Designing a minibinder against a transglutaminase superfamily protein

The target was a transglutaminase superfamily protein from Gammaproteobacteria.

Target sequence: MNNFARIRCGFSSPEAVSQYMQDNLKYATKEQKQASKIYGCWWKTPEETYCDGFGFCYDLASFALECLLCSNLAHANILFVAWGDWGKDSNAGHFVCTYRIDSFYYCIDNGYLKGPYSFDQLLQVTARNRAIHTHRFIESDHIHYHLKYQEMGCFLED

Starting binder: MTPEEKLKKVVEYVEAGNDEEADKILDSATADELADMILNLFMIYDAEDYPDVYIKLVEALSKKQ

This is the structural model for those sequences.
């Protein structure tokens, strides 16, 4: 069993997951983004993110999601938010890991734990306080790194 | 068609100036498929390189919700 298989289920809190990510993972560099374009990279599995030590927003969100679920810390989802002024500002989108405790939302945003928020505050923070076009919660059973694992045959044995 | 195949077609149609055929694909797609296409645009195509496709996908998703 590799270190990631042991680590992802051993976190004591969402704060611990966030701290691990800040200490060990980085947002992809310009050079890594260019390499991803040439390679035609799909989103990373949490194990690939662990091994590489970097990812884009979705990769980091799915890493956080896996750690929260495996460590039984929260029922988490991915949140996508799209923002911008249809041609006046750069149109952009962002993916975060999000979970809820009672009526309060939290997110792990590129490794940084944030909250508590109302639902509207969660959307605004995720969208960098820009004008929101749309959002969507992507439930944990629809997370596409599982499809990549299944397609590539990259299941952990046992 | 998979969401990846749908996205490839939409990109090709938009680049060819054929918004009508692109919109047919988008109108027939579910919200889940549109979210998958948006993710693929970010992770494979780099959405910054395809702003017109990104706008179409986001608008289509908004209409489904």
């Amino acid at each position: 069993m590799n270190n990631f298989a042991r680590i992802r289920c051993g976190f004591s809190s969402p704060e611990a997951v966030s701290q691990y990510m800040q200490d060990n993972l980085k947002y992809a560099t310009k050079e890594q983004k260019q390499a991803s374009k040439i390679y035609g990279c799909w989103w990373k599995t949490p194990e690939e993110t662990y091994c590489d030590g970097f990812g884009f927003c979705y990769d980091l969100a799915s890493f956080a999601l896996e750690c929260l679920l495996c460590s039984n810390l929260a029922h988490a989802n991915i949140l996508f938010v799209a923002w911008g002024d249809w041609g006046k500002d750069s149109n952009a989108g962002h993916f975060v890991c999000t979970y809820r405790i009672d009526s309060f939302y939290y997110c792990i945003d590129n490794g940084y734990l944030k909250g508590p928020y109302s639902f509207d505050q969660l959307l605004q923070v995720t969208a960098r306080n820009r004008a929101i076009h749309t959002h969507r919660f992507i439930e944990s059973d629809h997370i596409h790194y599982h499809l990549k694992y299944q397609e590539m045959g990259c299941f952990l044995e046992d | 068609m998979t969401p990846e195949e749908k996205l490839k077609k939409v990109v090709e149609y938009v680049e060819a100036g054929n918004d009508e055929e692109a919109d047919k694909i988008l109108d027939s797609a579910t919200a889940d498929e549109l979210a998958d296409m948006i993710l693929n645009l970010f992770m494979i195509y780099d959405a910054e390189d395809y702003p017109d496709v990104y706008i179409k996908l986001v608008e289509a998703l908004s209409k489904k919700q």

All structures and binding effects described here were computed, and none has been tested by experiment.

The first candidate combined E4A, K9A and I55N, and incorporating them was predicted to boost affinity greatly. In the binder's helix 1, E4A gave up contact with target W42, while position 9 had no steady partner before or after. In helix 4, I55 had rested against target W86, whereas the polar N55 hydrogen-bonded to that residue's backbone. The binder also shifted, bringing its A35 against target T134, its L39 against target F80 and its D36 into a salt bridge with target R136. No single mutation could be credited, and all three went forward as the baseline.

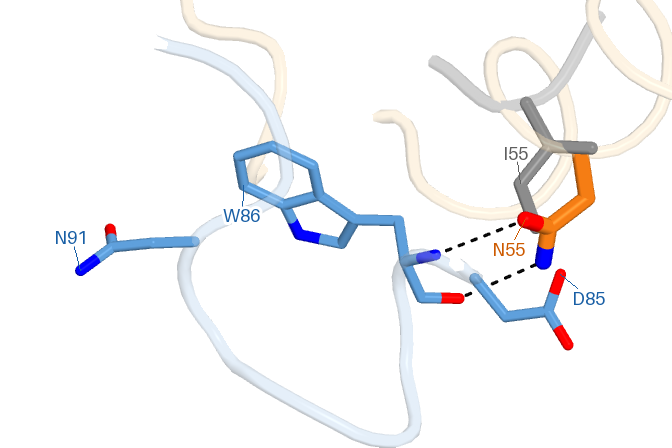
I55N beside target D85, W86 and N91, with the old side chain in gray, the new one in orange and target residues in blue. These views use one predicted model apiece and draw its polar contacts as dashes; the text goes by what most predictions agree on, which may be fewer bonds.

M43Y, in helix 3 of the binder, was expected to lower affinity for the target. Methionine had lain against target Y58 and F95, with a backbone hydrogen bond to W43. Tyrosine touched target W42, W43, F56 and Y58 and bonded to D59, but lost the backbone bond and F95. The binder moved, breaking the bridge from its D36 to target R136. Accommodating the rigid ring probably cost more than its contacts returned, and M43 stayed.

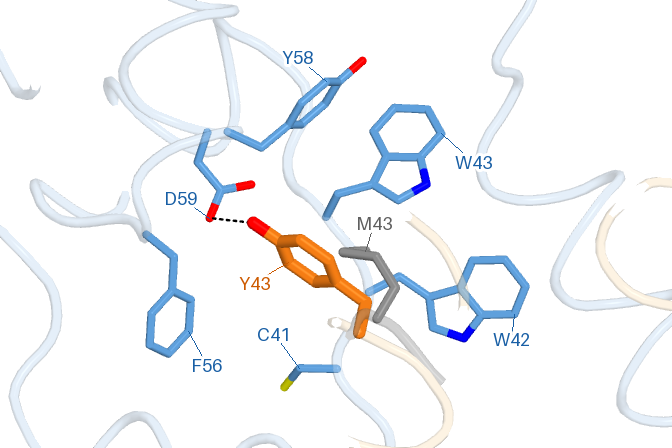
M43Y among target C41, W42, W43, F56, Y58 and D59, with the old binder laid onto the new pose.

For V58A in helix 4, the predicted outcome against the baseline was a gain. Both side chains touched target H133, but with alanine the binder settled differently. Its Y54 left target W86 for N91 and H133, and its N55 formed a hydrogen bond to target N91. Trimming the branched valine may have let the helix sit more snugly. V58A joined the baseline.

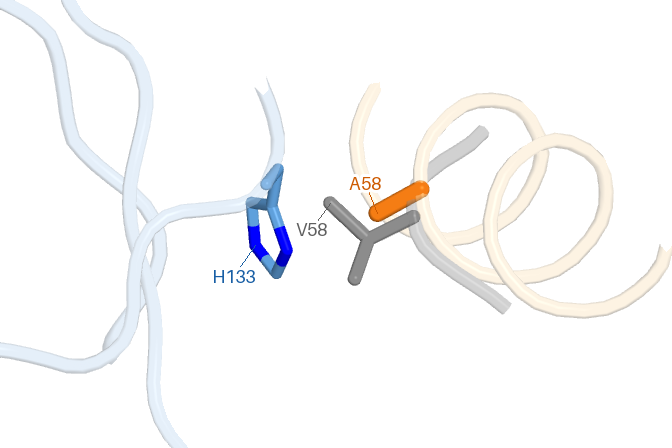
V58A next to target H133.

The D49V candidate was built from this new baseline and was modeled as the weaker binder. D49, in the loop between helices 3 and 4, had formed a salt bridge with target K37. Uncharged valine only grazed that lysine, and binder D46 also lost its bridge to target K33. The loop seemed to need its negative charge opposite these lysines, and D49 was kept.

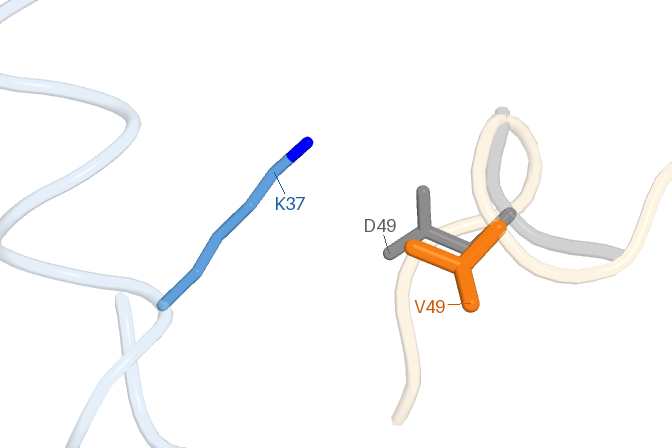
D49V next to target K37.

The F42E candidate looked like a far worse binder than the baseline in the predictions. From helix 3, F42 had nestled against target F80, A92, G93 and F95, with backbone hydrogen bonds to W42 and W43. With glutamate, no reliable binding arrangement emerged. Replacing an aromatic ring with a charge in such nonpolar surroundings was probably too costly, and the mutation was dropped.

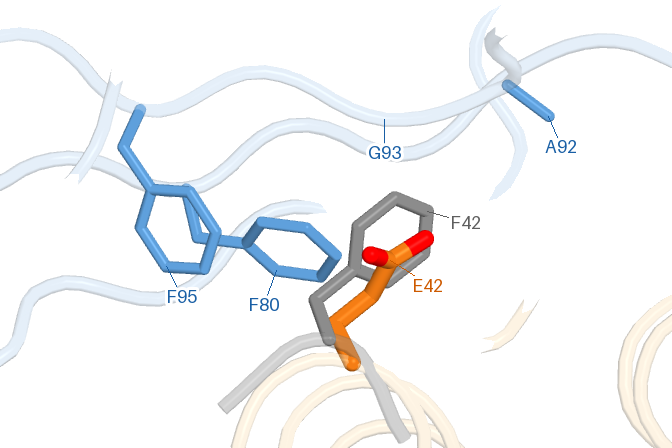
F42E with target F80, A92, G93 and F95.

Making A35W, D36S and N55Q together seemed to hurt predicted binding badly. In the baseline, A35 and D36 of helix 3 met target T134 and R136 respectively, and binder N55 bonded to target N91. The candidate could not be placed on the target with confidence. Tryptophan's bulk, the missing acid or glutamine's extra length could each have contributed. None was retained.

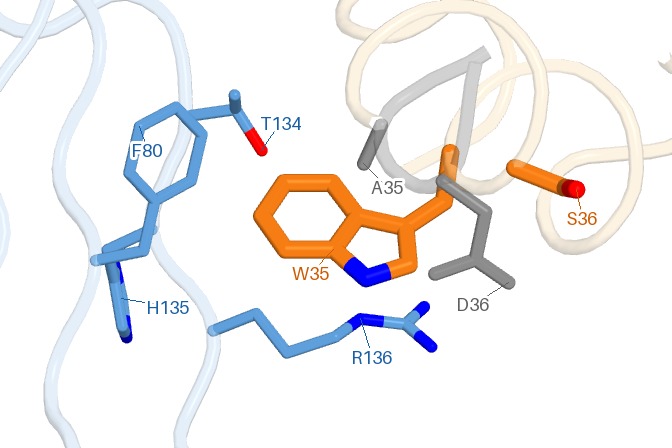
A35W and D36S with target F80, T134, H135 and R136.

Incorporating A58H was predicted to reduce affinity sharply. Histidine still touched target H133, but binder Y54 and N55 both let go of target N91, and Y54 lost its hydrogen bond to the backbone of target A92. New contacts elsewhere with target W86 and L156 did not compensate. As with valine, a larger side chain here appeared to keep its neighbors from seating well, so alanine remained.

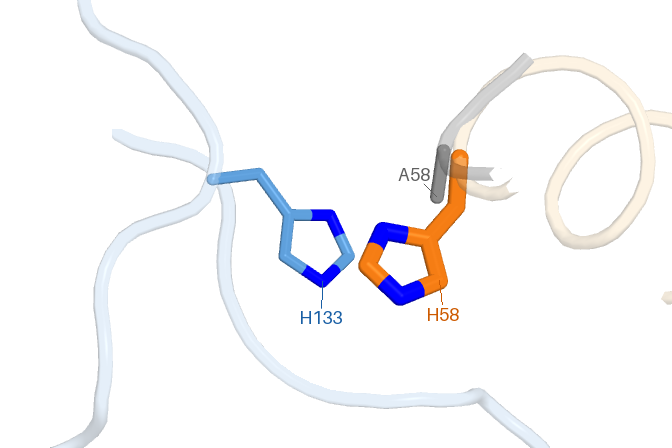
A58H next to target H133.

Together, I44V, E48R and P51E in the binder were expected to lower affinity substantially. At the end of helix 3, position 44 traded target M152 for L156, while E51 in helix 4 picked up target W86. In the loop, E48's salt bridge to target K33 gave way to an arginine close to that same positive charge. The binder shifted, and its M43 lost the backbone bond to target W43. Repulsion was a plausible cause, though it was not tested alone, and the set was discarded.

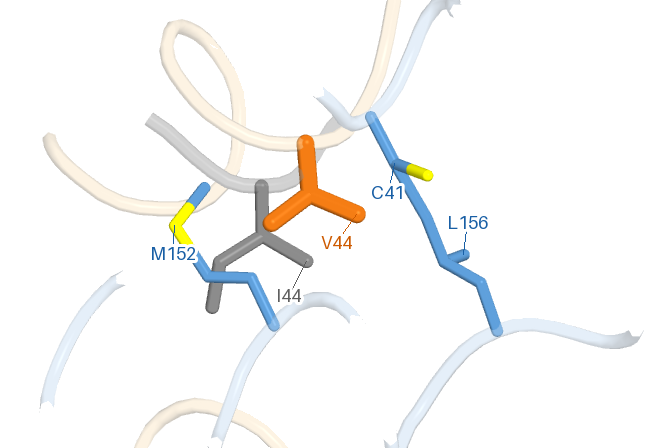
I44V with target C41, M152 and L156.

The computed outcome for A35E, L39H and A58H, relative to the baseline, was a large loss. Binder L39, in helix 3, had fitted among target F80, F95, R136 and I138, a largely hydrophobic site likely to suit leucine better than polar histidine. The candidate also added a charge where binder A35 had met target T134. No convincing complex formed, but since A58H had been damaging alone, the other two mutations could not be judged. The baseline stood.

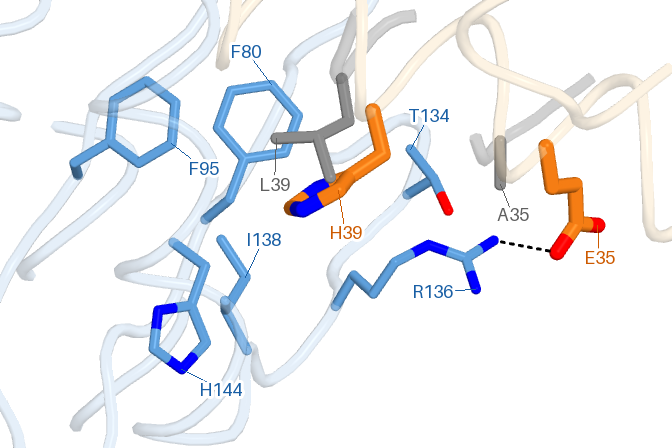
L39H and A35E with target F80, F95, T134, R136, I138 and H144.

The L39Y candidate, made from the same baseline, came out as the weaker predicted binder. Tyrosine kept contact with target F80, R136 and I138 but lost F95. The binder shifted, and its D32 gave up both a salt bridge and a backbone hydrogen bond to target R136. The site seemed to prefer a compact, nonpolar side chain, and leucine was retained.

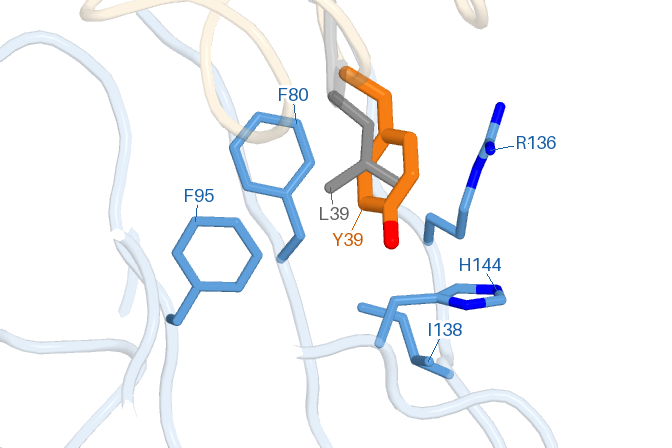
L39Y with target F80, F95, R136, I138 and H144.

As modeled, the Y54L candidate looked like a much poorer binder than the baseline. From helix 4, Y54 had lain against target N91, A92 and H133 and hydrogen-bonded to the backbone of target W83 and A92. Leucine touched only target W86. Its shorter side chain has neither a ring nor a hydroxyl, which probably explained why hydrophobicity alone was not enough. Y54 stayed.

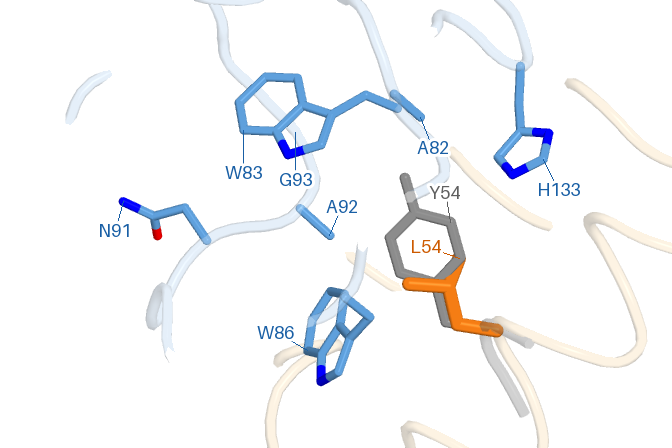
Y54L with target A82, W83, W86, N91, A92, G93 and H133.

The combination of D36W, L39S and A58R seemed to do serious harm to predicted binding. It removed the acid paired with target R136, put a small polar serine in the hydrophobic site by target F80 and F95, and set a long charged side chain where alanine had met target H133. Any of these might explain why no dependable bound structure was found, and none went forward.

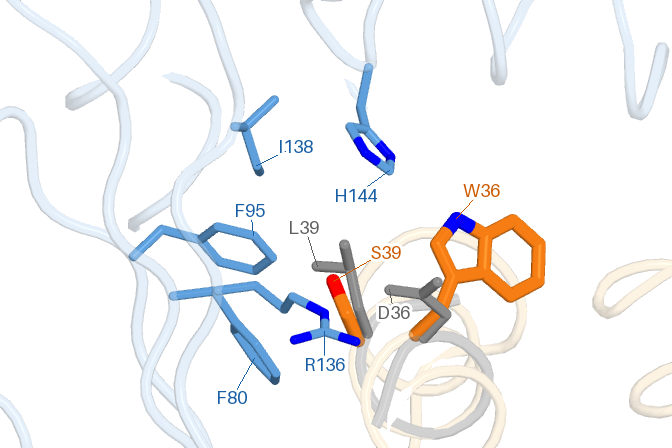
L39S and D36W with target F80, F95, R136, I138 and H144, the candidate laid onto the earlier design's pose.

Incorporating M43L, D49N and L61F was predicted to cut affinity considerably. Binder L43 kept methionine's partners and added target Y145 and Y149, while F61 in helix 4 touched target H133 and T134 just as leucine had. The neutral N49, however, could not form the salt bridge to target K37, and binder Y54 and N55 came away from target N91. The lost charge or an unsettled helix 4 may have outweighed the additions. The baseline was unchanged.

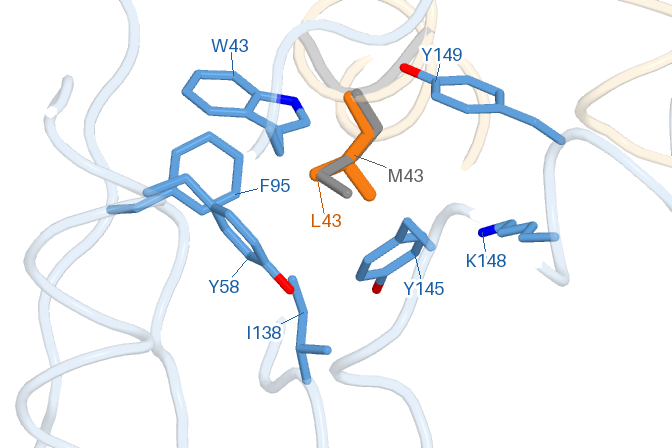
M43L with target W43, Y58, F95, I138, Y145, K148 and Y149.

L39K, E48P and Y54N in the binder were expected to lower affinity steeply, and the candidate had no trustworthy placement on the target. Lysine brought a charge to the position facing target F80 and F95, proline removed an acid paired with target K33, and asparagine lacked tyrosine's reach toward target W83 and A92. Their separate effects could not be untangled, and all were set aside.

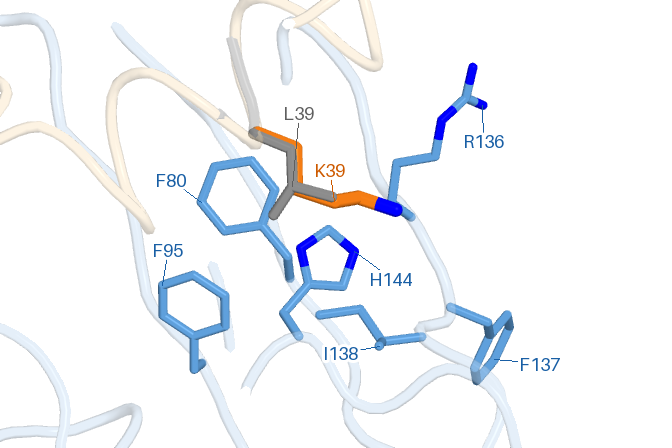
L39K with target F80, F95, R136, F137, I138 and H144, the candidate laid onto the earlier design's pose.

For I38A in helix 3, the predicted result against the baseline was a heavy loss. Isoleucine had pressed against target F80, whereas alanine only brushed F80 and T134. Elsewhere, target R136 exchanged contact with binder L39 for binder A35. Those modest changes suggested that covering the F80 ring with a sizable nonpolar side chain mattered a great deal. I38 was kept.

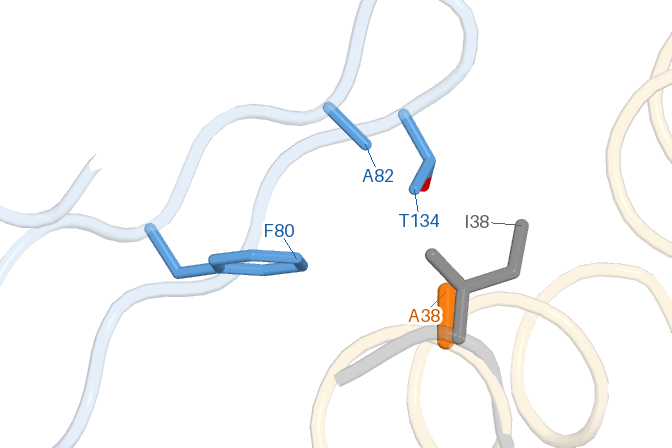
I38A with target F80, A82 and T134.

The Y45P candidate was derived from the baseline and was computed to be much the weaker binder. Y45, in the loop after helix 3, had made a backbone hydrogen bond to target W42. Proline touched target W42 and Y149 but lost that bond. As the binder moved, its D46 and D49 lost their bridges to target K33 and K37 respectively, although its E48 gained one to K37. Proline's constrained backbone, with no amide hydrogen, probably distorted the loop, and it was not adopted.

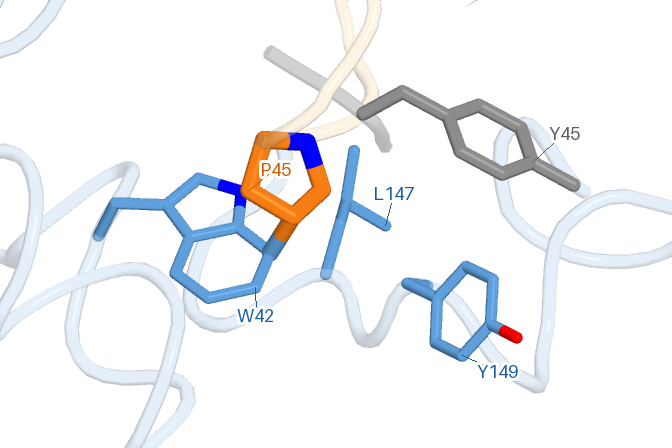
Y45P with target W42, L147 and Y149.

Introducing D32K, M43A and D52S seemed to hurt modeled binding severely. In helix 3, K32 scarcely reached target R136, which aspartate had held through a salt bridge and a backbone bond. Binder A43 touched target W43 and M152 but lost Y58, F95 and the backbone bond to W43. Position 52 in helix 4 had no steady partner either way. Charge reversal and lost packing were both plausible causes, and the baseline held.

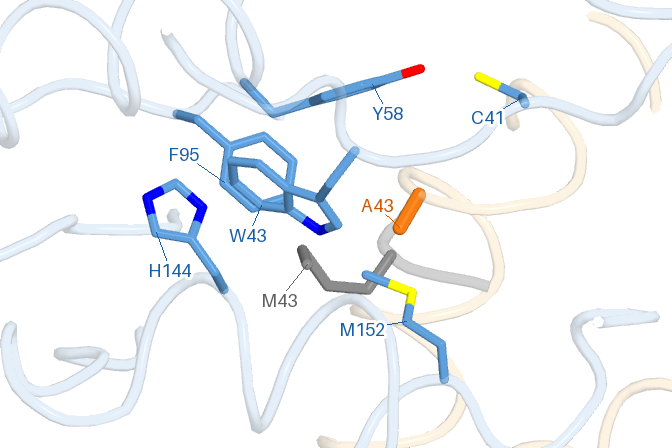
M43A with target C41, W43, Y58, F95, H144 and M152.

The best design overall carried E4A, K9A, I55N and V58A. It was predicted to bind far better than the starting binder, with a confidently modeled interface.

Final binder: MTPAEKLKAVVEYVEAGNDEEADKILDSATADELADMILNLFMIYDAEDYPDVYNKLAEALSKKQ

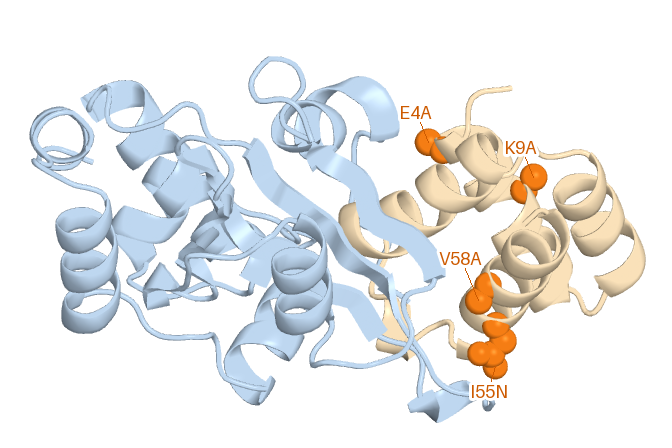
The final complex, with the target in pale blue, the binder in pale orange and side chains that differ from the start as orange spheres.

Against this target, the predictions favored a hydrophobic face on the binder's helix 3: a sizable I38 against target F80, a compact L39 and aromatic F42 against target F80 and F95, and a flexible M43 by target W43 and Y58. They favored acids on both sides of that face, with binder D32 and D36 meeting target R136, and binder D46, E48 and D49 meeting target K33 and K37, though only D49 was tested alone. On helix 4, they favored Y54 bonding to the target's backbone and a small residue at 58, accompanied by a polar N55 reaching target N91.

The predictions argued against charge in the hydrophobic face, shrinking binder position 38, tyrosine at 39 or 43, proline at 45, bulk at 58 and removing the flanking acids. New packing against target W86 repeatedly accompanied weaker predicted binding, and extra contacts were seldom worth having when they displaced the existing hydrogen bonds and salt bridges.